# Designing a nanobody against bleomycin resistance protein

Our target is bleomycin resistance protein: MERKSHLLKGIPVLASLNIKKTVDFYQTKLGFNRLGYLDDNYAVIARDNFVVHFWKCNDKIHPENTSCYVDVEDIDTLYKELKTFGVIHPNGTLKNHPYGMREFAILDLDGNLIKFGQEIEN

Our starting binder is a nanobody, numbered sequentially along its chain: QVQLVESGGGSVQAGGSLRLSCAASGYTLSSGDVGWFRQAPGKEREGVAALNMWTLEEYYADSVKGRFTVSLDNAKNTVYLQMNSLKPEDTALYYCAAARGFYSDGLRPSLYQYWGQGTQVTVSA

Backbone model:
């Protein structure tokens, strides 16, 4: 039988103006408490099964034009948690959309947009 | 000099829980893979759990999946093994280990350069 490749999962690589400050923000504001590889130019962090990488950049255009989308279980509980830290995007509050998703969004400290979504159950 | 020191072993009744700790000095654990291994009397050393610090993927032996969890506390430079629903067959000497690289499945002992002395876990029926 011939071996076949398959993709496993996607891991976003987002931009950071300051790696230490980004790690602190994600840990204290977003609950990303799983910290892996870390130096002044790169970080690997996670919350639950969601892993994200950061590369050190020198221009805010990079984080300000980068986004990712995260599937979530129990999005209402997550929204309540994150709302207490003031990170919710003013135009991205939690609501249901006609394409069948309940969504909200945040901006991180450097302007990366993180969208969270959960399928609306029938 | 790299040293890994395990603690948290002991005796427990079947169905109980234990949390093993492994503190590292002279080496930053997040710089490579970390793993837990065990050896029962008369048996070969086997991989129990491993954590790849580049992908944050966790690897477990089939016999412990759903019962054991590996994790790292970067601030304390300490790796943990949470062992729940313990069985008599989990009785063994448990070792932590660290590798200089990142590997896709870190349950093979030959991947690891640094080893602790081991801590005994005994699970009575």

Every structure and binding outcome here is a computed prediction rather than a measurement.

## Variant 1: S30T + L51I

We begin with the binder's Thr30-to-be, Ser30 in CDR1, which brushes the target's Gly36 and Tyr37, and Leu51 in CDR2, which makes no lasting contact. Basically, S30T + L51I pushes predicted binding upward, so this becomes our template, the best design so far and the one we mutate next.

Thr30 rests against the target's Gly36 and hydrogen-bonds to its backbone, while binder Leu56 gains contact with target Leu35. Ile51 stays off the interface. Threonine's extra methyl may help seat the loop, but we cannot separate the two mutations.

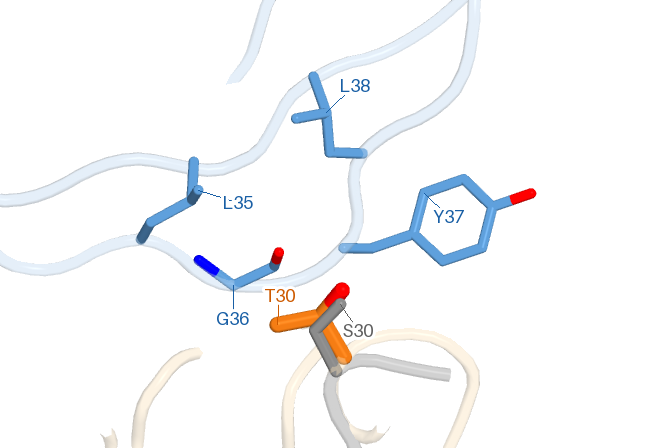
S30T beside target Gly36 and Tyr37, with the old side chain gray, the new one orange and target residues blue. Here and below, any dashes link polar atoms that lie close in one sampled model; the text counts only contacts that most of the models share.

## Variant 2: W54T

In CDR2, Trp54 lies against the target's Tyr37, Tyr42 and His53, and its backbone hydrogen-bonds to that histidine. W54T in the binder is expected to lower affinity sharply.

No reliable binding arrangement emerges. Threonine is probably too small to cover this aromatic patch as tryptophan's broad ring does.

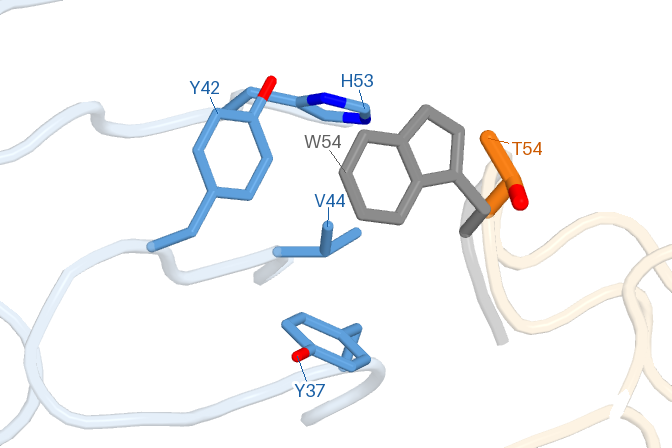
W54T overlaid on the template's pose, with target Tyr37, Tyr42 and His53.

## Variant 3: L56V

Nearby, the binder's Leu56 nestles among the target's strand residues Arg34, Leu35, Gly36, Val44 and Ile45, with a backbone hydrogen bond to Arg34. When L56V is modeled, the complex is severely destabilized.

The binder's placement becomes uncertain. Valine is still hydrophobic, but it is shorter and branches next to the backbone, so it probably cannot fill the same space.

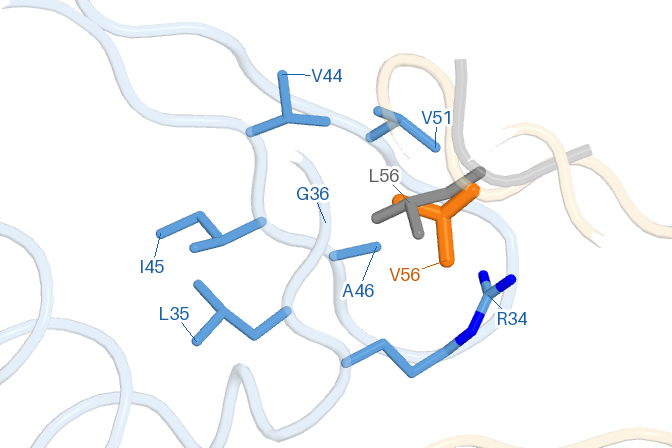
L56V overlaid on the template's pose, with target Arg34, Val44 and Ile45.

## Variant 4: T30S + W54R + T55Y

Here we change Thr30, bonded to target Gly36; Trp54, on the aromatic patch; and Thr55, which grazes target Lys9 and Val51. After T30S + W54R + T55Y, the binder shows a large predicted loss in affinity relative to the template.

We have no trustworthy structure to inspect. Losing tryptophan is a plausible cause, though a bulky tyrosine next door could contribute.

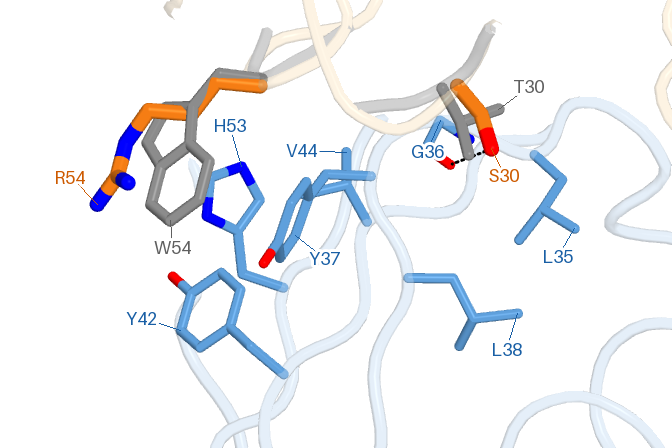
W54R and T30S near target Gly36, Tyr37, Tyr42 and His53.

## Variant 5: S31R + T55V + L56M

Now take the binder's Ser31, which skims target Tyr37, along with the lightly engaged Thr55 and the well-packed Leu56. Basically, S31R + T55V + L56M pushes predicted binding steeply downward.

Arg31 finds no steady partner. Val55 meets target Ile11, Met56 extends to target Ala46 and Val51, and Trp54 picks up target Val44. However, Thr30 lets go of target Gly36, and binder Met53 loses its backbone hydrogen bond with target Tyr37. The added packing may come at the expense of backbone alignment.

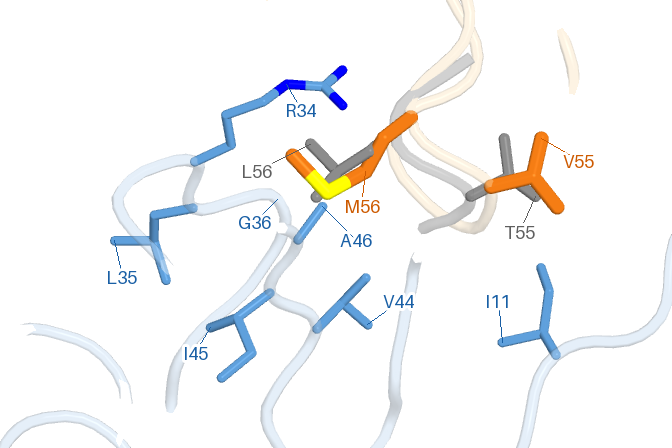
L56M and T55V with target Ile11, Arg34, Val44 and Ala46.

## Variant 6: S31F + L56I + E57I

We revisit the binder's Ser31 and Leu56 and add Glu57, which forms a salt bridge with target Lys9. S31F + L56I + E57I is expected to lower affinity greatly.

The complex cannot be modeled with confidence. Isoleucine cannot make the salt bridge and may fit poorly at position 56, but the blame cannot be divided.

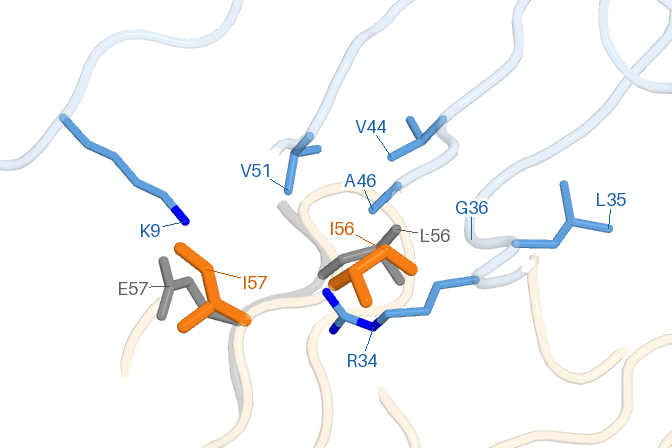
L56I and E57I overlaid on the template's pose, with target Lys9, Arg34 and Val44.

## Variant 7: F102L

Over in CDR3, Phe102 leans on the target's Tyr37. When F102L is modeled, the complex is destabilized.

Leu102 still touches that tyrosine, but the binder's Thr30 loses its hydrogen bond to target Gly36. Perhaps an aromatic ring suits tyrosine better and helps position the neighboring loop.

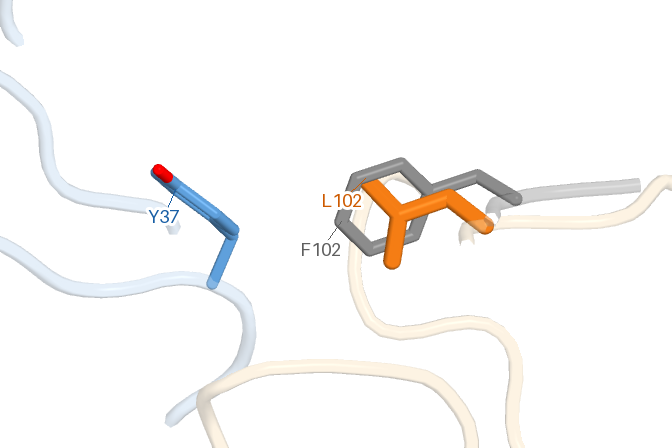
F102L beside target Tyr37.

## Variant 8: L56I + F102I

Suppose isoleucine replaces both Leu56, against the target's strands, and Phe102, against its Tyr37. After L56I + F102I, the binder shows a steep drop in predicted affinity relative to the template.

No convincing pose remains. Isoleucine matches leucine in size, so its branching may be the problem, possibly compounded by the missing ring.

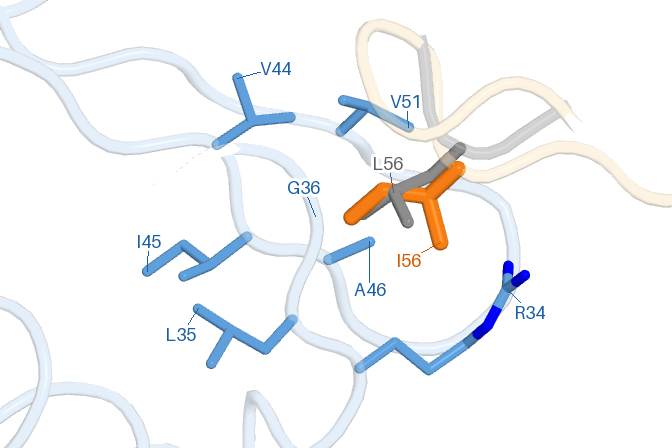
L56I among target Arg34, Gly36, Val44 and Ile45.

## Variant 9: T30S + W54G

Next come the binder's Thr30, on target Gly36, and Trp54, on target Tyr37, Tyr42 and His53. Basically, T30S + W54G pushes computed binding far downward.

The binder has no dependable placement. Glycine removes the ring and loosens the backbone, which probably matters more than returning to the original serine.

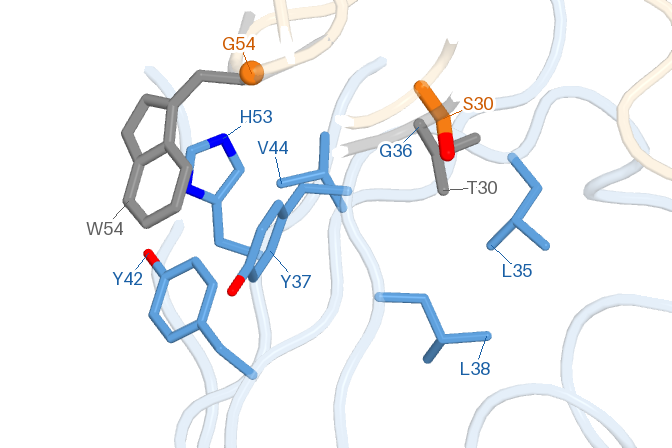
W54G and T30S near target Gly36, Tyr37, Tyr42 and His53.

## Variant 10: E58D

Glu58 in CDR2 makes a salt bridge with the target's Arg34. E58D in the binder is expected to raise affinity, and it joins S30T + L51I in the template.

Asp58 keeps the bridge, although Thr30 loses its hydrogen bond to target Gly36. A shorter acid may give up less flexibility on pairing, but the contacts alone do not explain the gain.

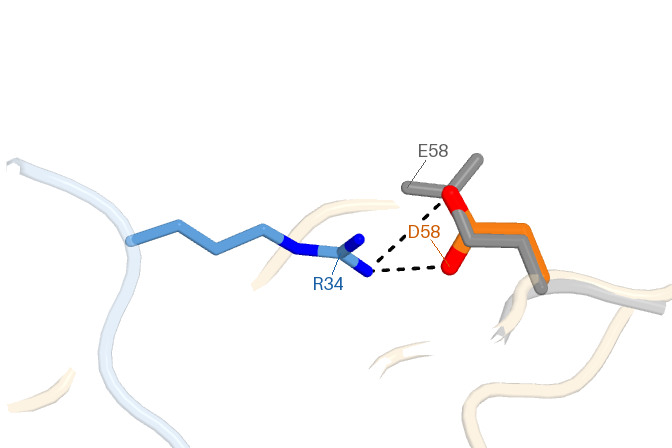
E58D beside target Arg34.

## Variant 11: S31N + M53N + E57D

In this template, Ser31 skims target Tyr37, Met53 pairs backbone to backbone with that tyrosine, and Glu57 lies against target Lys9 in a salt bridge. When S31N + M53N + E57D is modeled, the complex is stabilized, and we carry all three mutations forward.

Asn31 remains peripheral. Asn53 keeps the backbone bond and adds packing against target Gly36, Asp57 keeps the bridge, and the binder's Thr55 gains a backbone hydrogen bond to target Lys9. Shorter side chains may let CDR2 settle closer, though no single mutation can claim the credit.

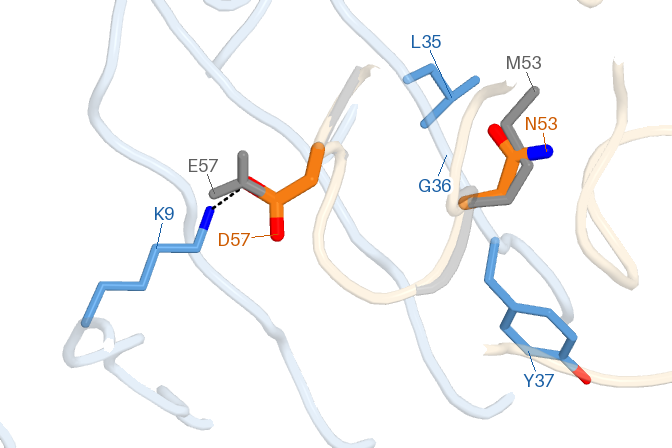
M53N and E57D with target Lys9, Gly36 and Tyr37.

## Variant 12: L56I + D57E + D58A

The binder's Leu56 now contacts target Arg34, Gly36, Val44, Ile45 and Val51, while Asp57 and Asp58 pair with target Lys9 and Arg34. After L56I + D57E + D58A, the binder shows a large predicted loss in affinity.

Ile56 keeps leucine's contacts and adds target Ala46, and Glu57 holds its bridge, but Ala58 disengages. Both the lost charge pair and the altered branching could be responsible.

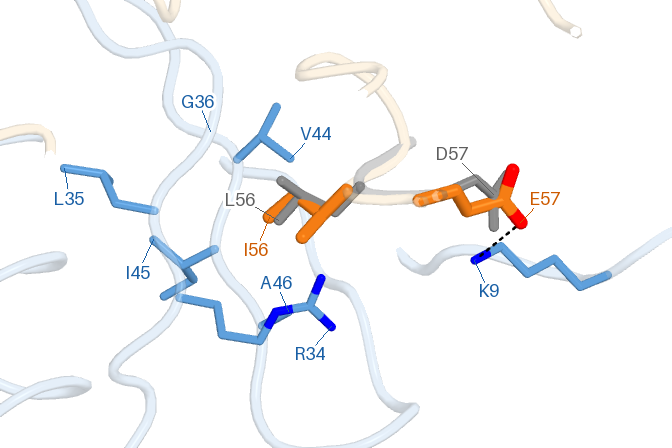
L56I and D57E with target Lys9, Arg34, Val44 and Ala46.

## Variant 13: L56T + D57W + D58E

We stay with the same packed leucine and salt-bridging aspartates of the binder. Basically, L56T + D57W + D58E sends predicted binding sharply downward.

No credible complex results. Threonine offers less hydrophobic surface, and tryptophan has no charge for target Lys9, so packing and charge pairing probably both suffer.

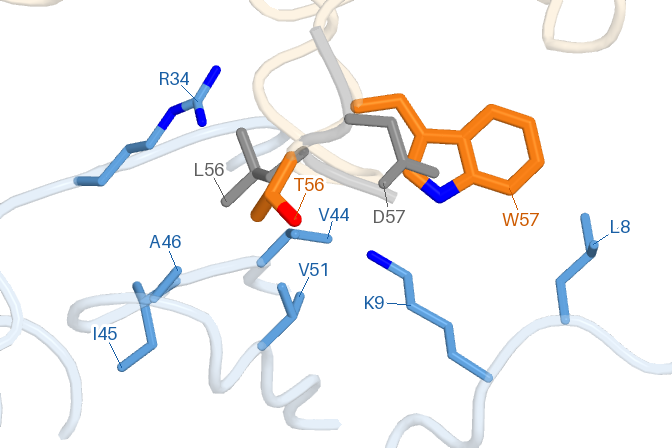
L56T and D57W overlaid on the template's pose, with target Lys9, Arg34 and Val44.

## Variant 14: L56E + D57Q

What if the acid moves from binder position 57, beside target Lys9, into Leu56's place against the strands? L56E + D57Q is expected to lower affinity drastically.

The pose is again unresolved. A likely reason is that we push a charge into hydrophobic surroundings while giving up a salt bridge.

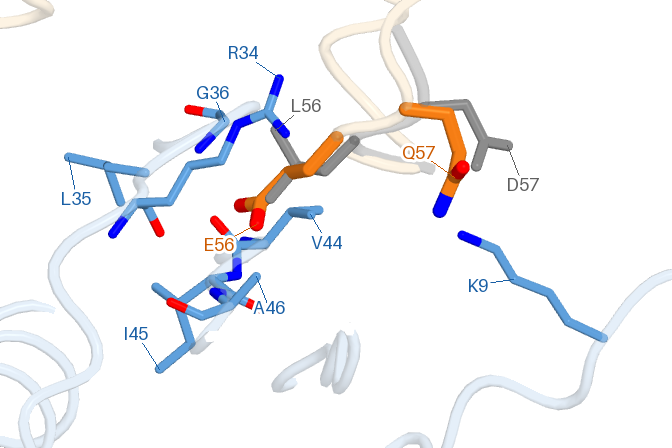
L56E and D57Q overlaid on the template's pose, with target Lys9, Val44 and Ile45.

## Variant 15: L56M

Now we change only the binder's Leu56, in its niche by target Gly36, Val44 and Ile45. When L56M is modeled, the complex is strongly destabilized.

Met56 retains every contact and adds target Leu35 and Ala46, so lost contacts cannot explain this. Methionine's longer, more flexible chain may simply fit less snugly.

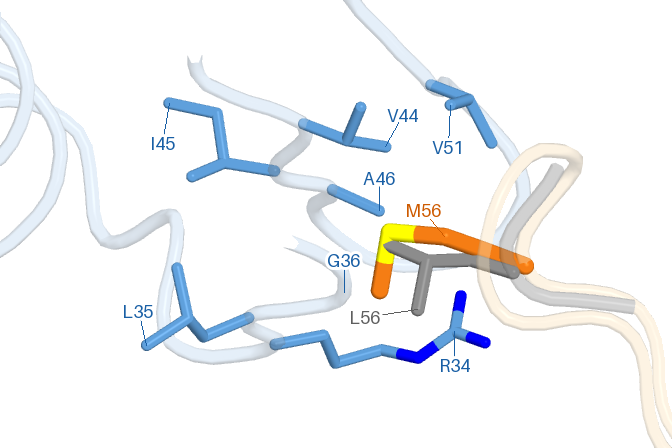
L56M among target Leu35, Val44, Ile45 and Ala46.

## Variant 16: N31R + W54R + L111D

The binder's Asn31 grazes target Tyr37, Trp54 covers the aromatic patch, and Leu111 in CDR3 has no lasting target contact. After N31R + W54R + L111D, the binder shows a predicted loss in affinity, and the template stands.

Arg31 now presses against target Tyr37, while Asp111 stays uninvolved. Arg54 keeps the packing and backbone bond with target His53 but loses both tyrosines, which suggests it only partly replaces tryptophan.

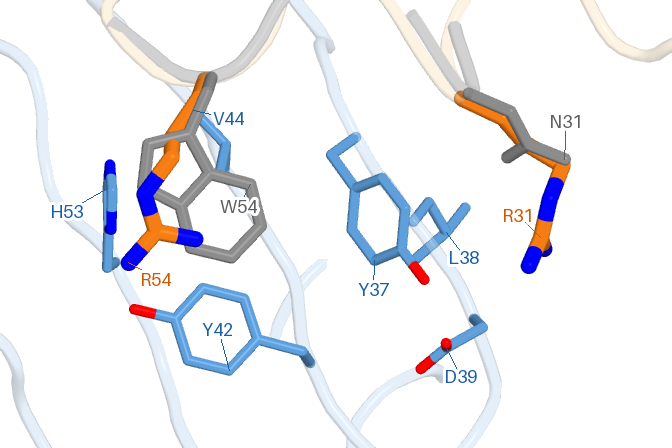
W54R and N31R with target Tyr37, Tyr42 and His53.

## What this target wants

The best design is variant 11, carrying S30T + S31N + L51I + M53N + E57D + E58D, and it is predicted to bind far better than the starting nanobody.

Its sequence is: QVQLVESGGGSVQAGGSLRLSCAASGYTLTNGDVGWFRQAPGKEREGVAAINNWTLDDYYADSVKGRFTVSLDNAKNTVYLQMNSLKPEDTALYYCAAARGFYSDGLRPSLYQYWGQGTQVTVSA

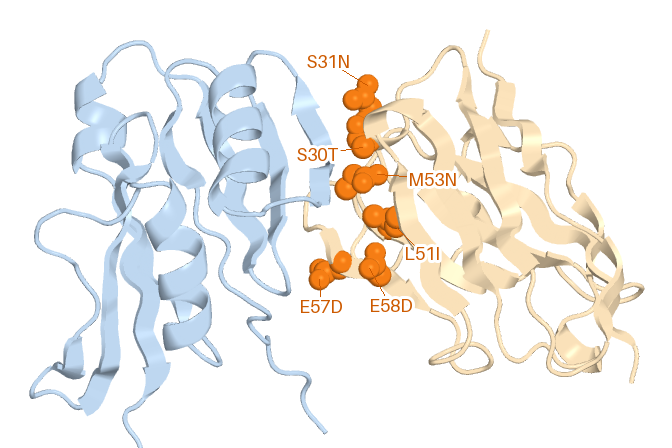
The final complex, with the target pale blue, the binder pale orange and side chains changed from the start as orange spheres.

The predictions favor an interface carried by CDR2, with tryptophan at binder position 54 on the aromatic patch and leucine at 56 against the target's strands. They favor acids at 57 and 58, aspartates in the best design, for target Lys9 and Arg34. Backbone hydrogen bonds from binder positions 53 through 56 help secure the loop.

Around that core, Thr30 and Asn53 meet target Gly36, though neither was introduced alone, and framework Asn74 engages target Leu35. Phenylalanine is preferred to leucine at binder position 102, even though it is not among the final contacts.

The predictions argue against replacing the binder's Trp54 or Leu56, even with close relatives of leucine. Removing either acid also looks unfavorable, although that was only tried alongside mutations at 56. Shape and well-placed charge appear to matter more here than touching additional residues.